Mutating a minibinder against a Spo0E-like protein

The target is the Spo0E like sporulation regulatory protein from Oceanobacillus.

Target sequence: MTDIIARFEIEKQCYIDCHLRGISAIHRGDYQEMDLCLKDARKSLIAMQNLEIEYKLHKEIKDLAQCATTGIVLQNIVDSIEQNHQQFMRSRI

Starting minibinder sequence: DFLSLIERQGSLFRRLPRESSPRSKIDLADELLNIARQIRSALRSAREAARELGSEEVEEKFRYLVRKIDSTIEGLEEVKEEAEEEARREA

Backbone model:
């Protein structure tokens, strides 16, 4: 949980820094550097979106681990992941 | 939602053997790897939570699931490497 929050803040700072670098590039007329800055900013945006999904998943699973009905829900998760794993393994053969 | 992510994983696994293009296989393997890594990270967190609660049976089930996802990730990395090699030959 706190690791995810720390990683999100790092990516947010990277996103901000990319835009600041891009503003400097525009002022210098360096459109190639500006293009690279936009690509880097896009990578940080995607990373932040994935971290937000990861945070929500951790919260859901942590709440599940604490729930009185954990055994039933957990067995459904086990069955679903096993089914996907076997489907993937069969497709490789 | 966690269950929706598992369902999407299954849907994409059904698509993977039907991809004919090396580029499409690379893209699909990358999405599946992202999903699998997110599932693994969540399962590791749940395993830790179960250990803190003293629930050894629940902790062991999460540990088992992490091992299954690790195997899936390894297989997907192999699929991606093979597709990348095929793409290089076609270039």
């Amino acid at each position: 949980m706190t690791d995810i929050i720390a990683r999100f803040e790092i990516e947010k700072q990277c996103y901000i820094d990319c835009h600041l670098r891009g503003i400097s590039a525009i002022h210098r007329g360096d459109y190639q550097e500006m293009d690279l800055c936009l690509k880097d900013a896009r990578k940080s945006l995607i990373a932040m979106q994935n971290l937000e999904i990861e945070y929500k998943l951790h919260k859901e699973i942590k709440d599940l681990a604490q729930c009185a009905t954990t055994g039933i829900v957990l067995q459904n998760i086990v069955d679903s992941i096993e089914q996907n794993h076997q489907q993937f393994m069969r497709s490789r053969i | 939602d966690f269950l929706s992510l598992i369902e999407r994983q299954g849907s994409l696994f059904r698509r993977l053997p039907r991809e004919s293009s090396p580029r499409s296989k690379i893209d699909l393997a990358d999405e599946l790897l992202n999903i699998a890594r997110q599932i693994r990270s969540a399962l590791r967190s749940a395993r830790e939570a179960a250990r803190e609660l003293g629930s050894e049976e629940v902790e062991e089930k999460f540990r088992y699931l992490v091992r299954k996802i690790d195997s899936t990730i390894e297989g997907l990395e192999e699929v991606k490497e093979e597709a990348e090699e095929e793409a290089r030959r076609e270039a």

All structures here are computer predictions, and each effect on binding is computed from the modelled interface rather than measured.

Round 1 tries Q38->L/F62->I, and predicted affinity is essentially unchanged. The mutations put a hydrophobic side chain on the binder's second helix and remove an aromatic ring from its third. Neither the start nor the variant can be placed reliably on the target, so there are no contacts to compare. The start remains the incumbent, the best design so far.

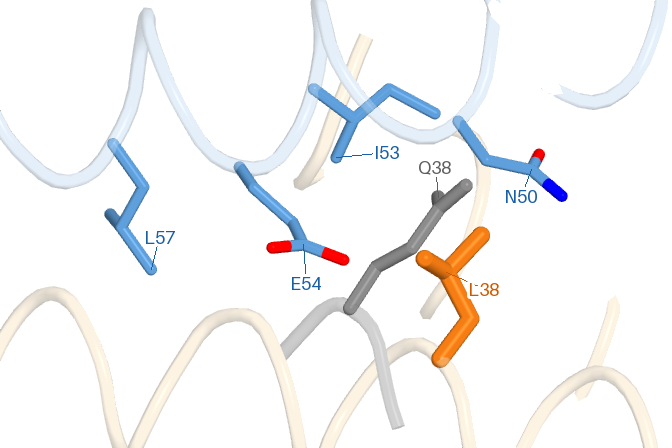
Q38->L near target N50, I53, E54 and L57, with the old side chain in gray, the new one in orange and the target's residues in blue. In every panel, a dashed line is a polar contact in that particular model; some don't hold up in repeat predictions, and the text doesn't count them.

Round 2 introduces L3->M/A49->Q, which is expected to enhance affinity. A well-defined complex now appears, with M3 on the binder's first helix resting against target I77, and Q49 on its second lying along target K62 and A65. Flexible methionine suits a hydrophobic partner, and glutamine reaches farther than alanine, though either mutation could be responsible. This design becomes the incumbent.

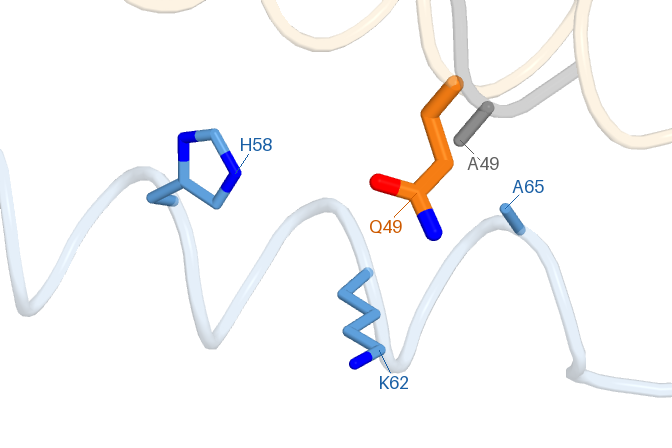
A49->Q with target H58, K62 and A65.

In round 3, P17->S leaves predicted affinity about level. The proline in the first helix leans on target S91, which serine only grazes. Binder G10 gains a backbone hydrogen bond to target Q87 and binder A42 meets target I61, while binder L16 loses target F88. These shifts may cancel, and proline stays.

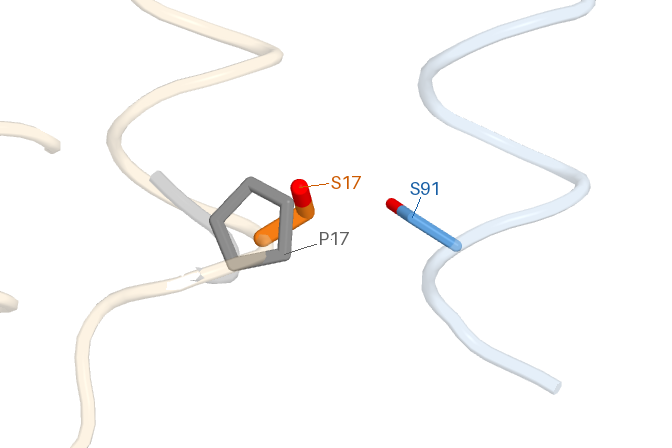
P17->S with target S91.

Round 4 tests L65->E/E78->D, and the variant is predicted to bind worse. In the incumbent's third helix, L65 sits against target V78 and I81, and E78 forms a salt bridge with target R92. After mutation the binding arrangement is uncertain. A carboxylate among hydrophobic side chains is probably costly, but the shorter aspartate may also struggle to reach the arginine. Both are discarded.

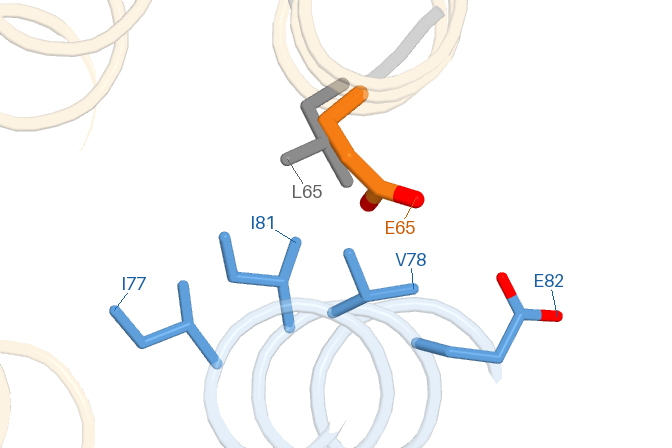
L65->E with target I77, V78, I81 and E82.

With T72->Y in round 5, predicted affinity is much lower. The threonine on the third helix hydrogen bonds to target H85, whereas the tyrosine variant has no dependable placement. Tyrosine also has a hydroxyl, but carries it on a large ring that probably does not fit here. Threonine is retained.

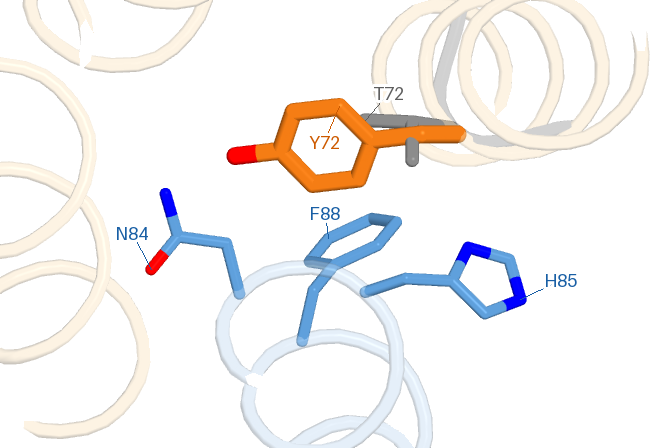
T72->Y with target N84, H85 and F88, the variant laid onto the earlier design's pose.

Round 6 makes A42->S, with no appreciable change in predicted affinity. Alanine and serine both touch target L57 from the second helix. The added hydroxyl seems small enough to be tolerated but finds no bonding partner on the target, and the incumbent stands.

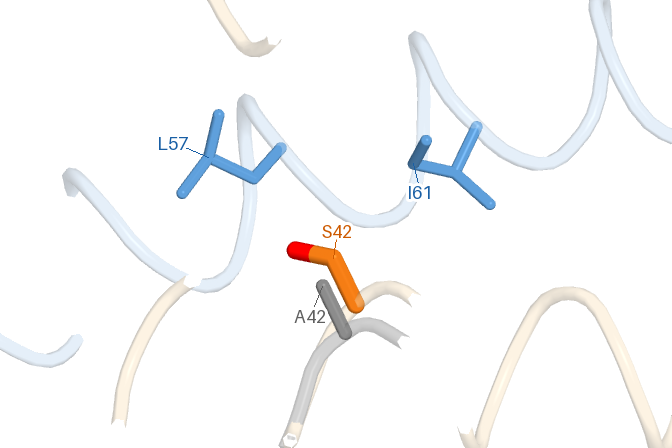
A42->S with target L57 and I61.

Round 7 pairs E7->R/Q49->E, and the variant is predicted to bind about as well as the incumbent. Binder position 7 has no lasting target contact with either charge. E49 keeps the glutamine's contacts with target K62 and A65, and adds a salt bridge to K62 and a hydrogen bond to target Q66, while binder E78 loosens against target R92. Charged groups must shed water to pair, which may explain why the new bonds bring no net gain. Neither mutation is kept.

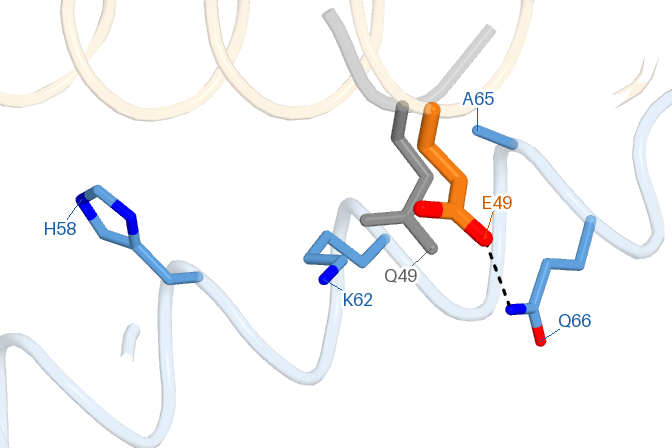
Q49->E with target H58, K62, A65 and Q66.

In round 8, D1->N has little effect on predicted affinity. The aspartate at the binder's tip lies near the like-charged target E60. Asparagine removes that pairing but finds no stable contact, and binder E78 again eases away from target R92. Repulsion at a chain end may be easily screened by water. D1 stays.

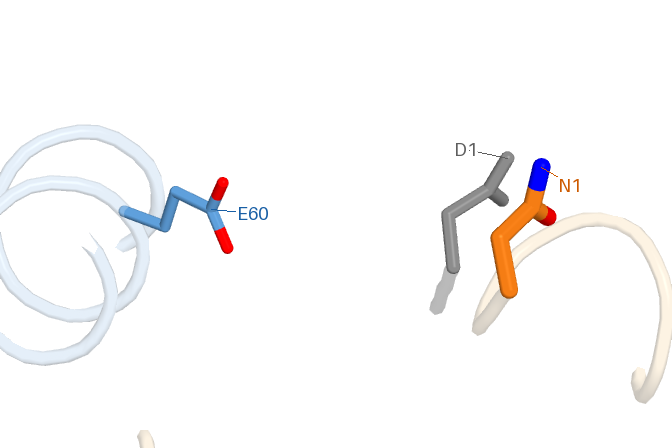
D1->N with target E60.

Round 9 brings S45->V, and predicted affinity is higher. The serine on the second helix touches and hydrogen bonds to target H58. Valine gives up the bond but spans target H58, I61 and K62. Binder A42 also shifts from target L57 to I61, and binder E78 has less contact with target R92. Covering nonpolar surface appears to be worth more here than the hydrogen bond, and V45 joins the incumbent.

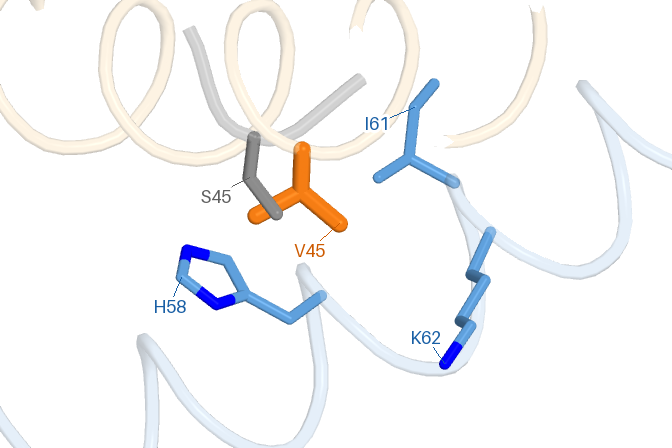
S45->V with target H58, I61 and K62.

Round 10 tries A50->R, which is expected to reduce affinity sharply. The alanine on the second helix only brushes target A65, yet with arginine the complex can no longer be modelled with confidence. A residue with little contact may still have little room, and a long, charged side chain could disturb the interface or the binder's own helices. Alanine remains.

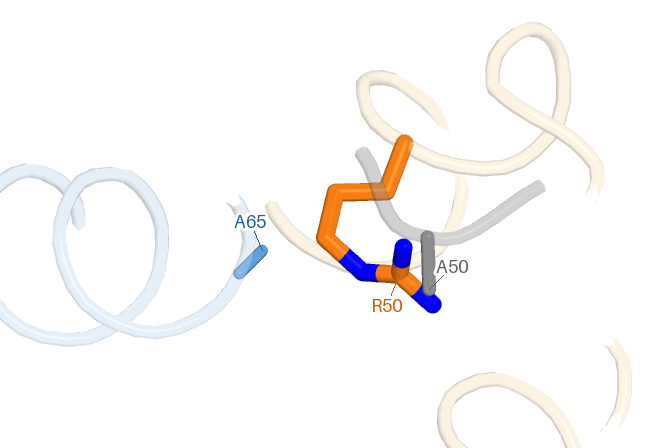
A50->R with target A65.

For G10->D/I69->K in round 11, predicted affinity is lower. Binder G10 lightly meets target N84 and Q87, and binder I69 rests on target I81. Both replacements hydrogen bond to target N84, and binder I6, F13 and T72 gain contacts with target N84, Q87 and F88, respectively. However, position 69 leaves I81, binder F2 and M3 lose target I77, and binder Q9 loses its bond to N84. The new polar bonds seem a poor exchange for that hydrophobic contact, and the pair is dropped.

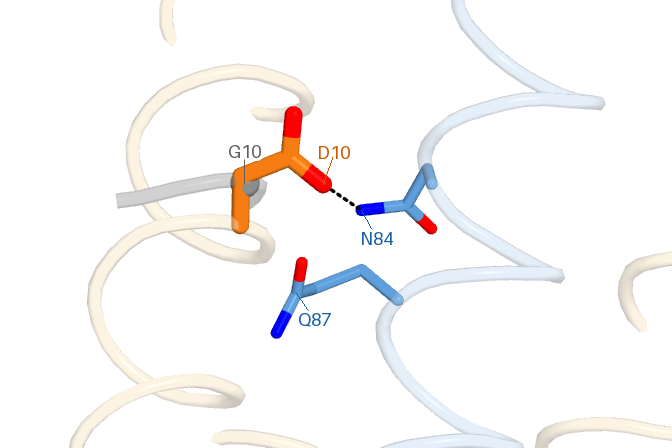
G10->D with target N84 and Q87.

Round 12 tests F13->L, and predicted affinity holds roughly steady. Both side chains reach target N84 and F88 from the first helix, so an aromatic ring seems unnecessary. Nearby, binder S71 takes over the hydrogen bond to target H85 from T72, and T72 replaces binder L16 against target F88. The incumbent keeps phenylalanine.

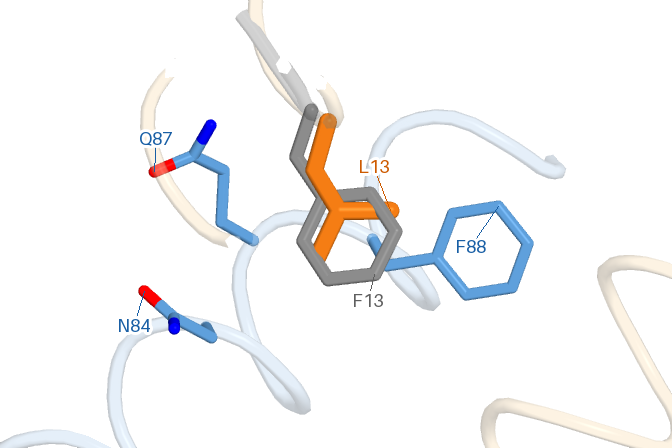
F13->L with target N84, Q87 and F88.

Round 13 makes I39->Q, and the design is predicted to bind worse. The isoleucine on the second helix has only marginal contact with target I81, but the glutamine variant loses a well-defined binding mode. That contact alone hardly explains the result, and isoleucine may also support the binder's hydrophobic core. It is retained.

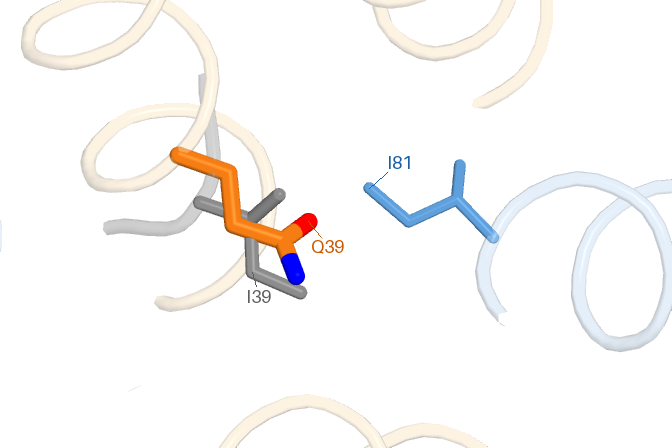
I39->Q with target I81.

In round 14, P17->H/L53->F is expected to leave affinity much the same. Histidine touches target S91 as proline does, and phenylalanine on the second helix lies against target Q66 as leucine does. Binder L16 loses target F88. The larger rings find no new partners, and neither is carried forward.

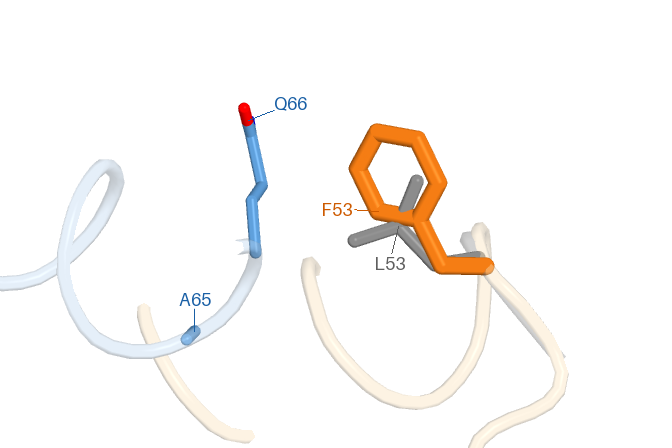
L53->F with target A65 and Q66.

Round 15 introduces F2->E, and predicted affinity is far lower. At the start of the first helix, the phenylalanine nestles among target L57, I61 and I77, while its backbone hydrogen bonds to target E60. The glutamate variant has no trustworthy placement. It probably strips away a hydrophobic anchor while bringing negative charge close to E60. F2 stays.

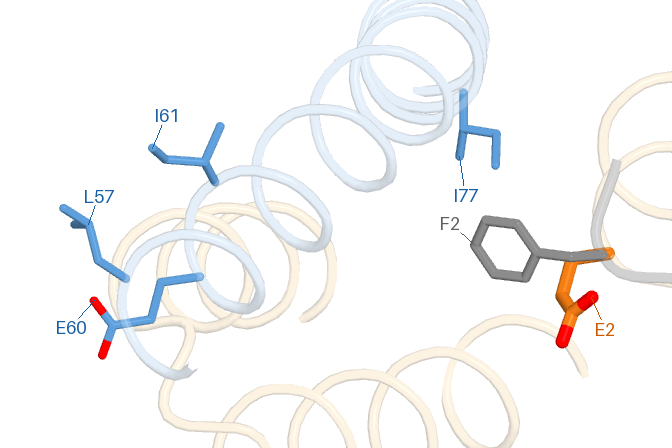
F2->E with target L57, E60, I61 and I77.

Round 16 combines Q38->L/K68->L, and the result is predicted to bind better. Binder Q38 skims target N50, I53 and L57, whereas L38 settles against target E54. On the third helix, K68 contacts only target H85, while L68 extends across target I81, E82 and H85. Binder N34 gains a hydrogen bond to target N50 and binder S41 meets E54, although binder Q49 loses target K62. Leucine can cover the carbon portions of polar side chains, which may help at both sites. The two mutations enter the incumbent together, their separate contributions unknown.

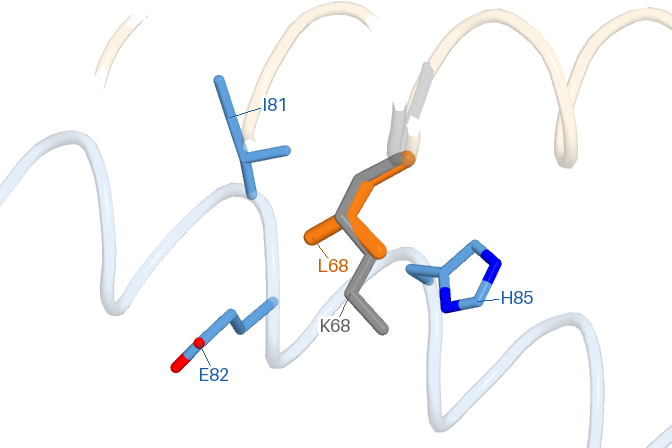
K68->L with target I81, E82 and H85.

Round 17 makes A46->G, which is expected to enhance affinity. The alanine on the second helix presses against target I61, which glycine scarcely reaches. Binder A42, V58 and K61 gain contacts with target L57, T70 and V78, respectively, while binder L43 loses target I81 and binder V45 loses target I61. Glycine usually costs helix stability, but removing the methyl may let the helices seat more favorably. The mutation is kept.

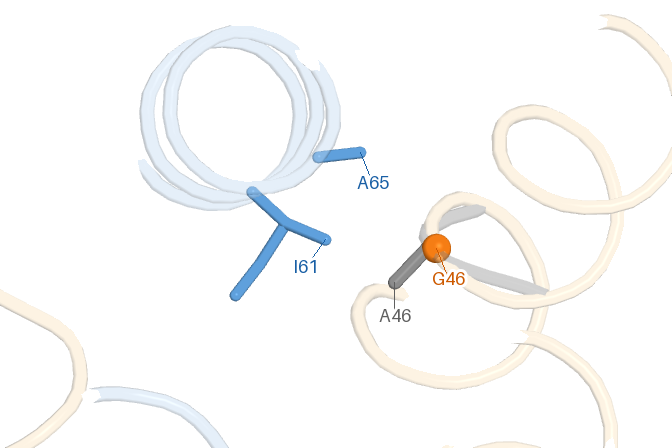
A46->G with target I61 and A65.

The best design overall carries L3->M/Q38->L/S45->V/A46->G/A49->Q/K68->L. It is predicted to bind far better than the start, with a confidently modelled interface.

Final sequence: DFMSLIERQGSLFRRLPRESSPRSKIDLADELLNIARLIRSALRVGREQARELGSEEVEEKFRYLVRLIDSTIEGLEEVKEEAEEEARREA

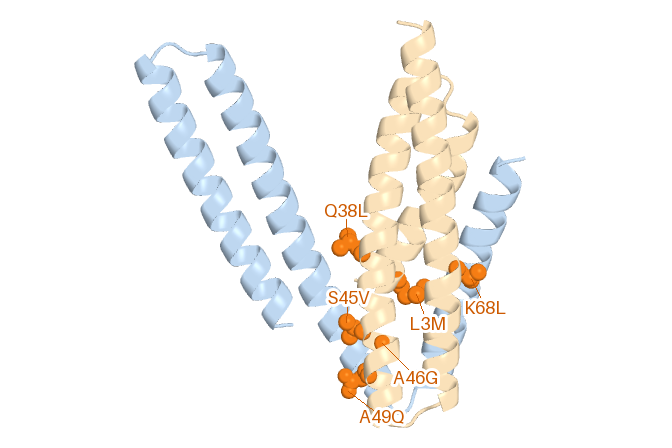
The whole final complex, with the target in pale blue, the binder in pale orange and the side chains that differ from the start as orange spheres.

For this target, the predictions favor hydrophobic cover over L57, I61, L74, I77, V78 and I81. Binder F2 appears to be a key anchor, joined by M3 and I6 on the first helix and by V58, F62, L65, L68 and I69 on the third. Target F88 is covered by binder F13, L16, L76 and V79, with leucine serving about as well at position 13. On the second helix, the predictions favor valine at 45 against target H58 and K62, glycine at 46 beside target I61, and nonpolar isoleucine at 39. Leucines at binder 38 and 68 are favored as a pair, as are M3 and Q49.

Polar contacts complete the modelled interface, including binder Q9 to target N84, N34 to target N50, S41 to target E54 and H58, Y64 to target E82, S71 to target H85 and E78 to target R92. Adding more such bonds does not reliably raise predicted affinity, and binder positions 1, 7 and 17 offer no gain with the residues tried. The predictions argue against bulky side chains at binder 50 and 72, against charge at 2 and, less certainly because those mutations come in pairs, against charge at 10, 65 and 69.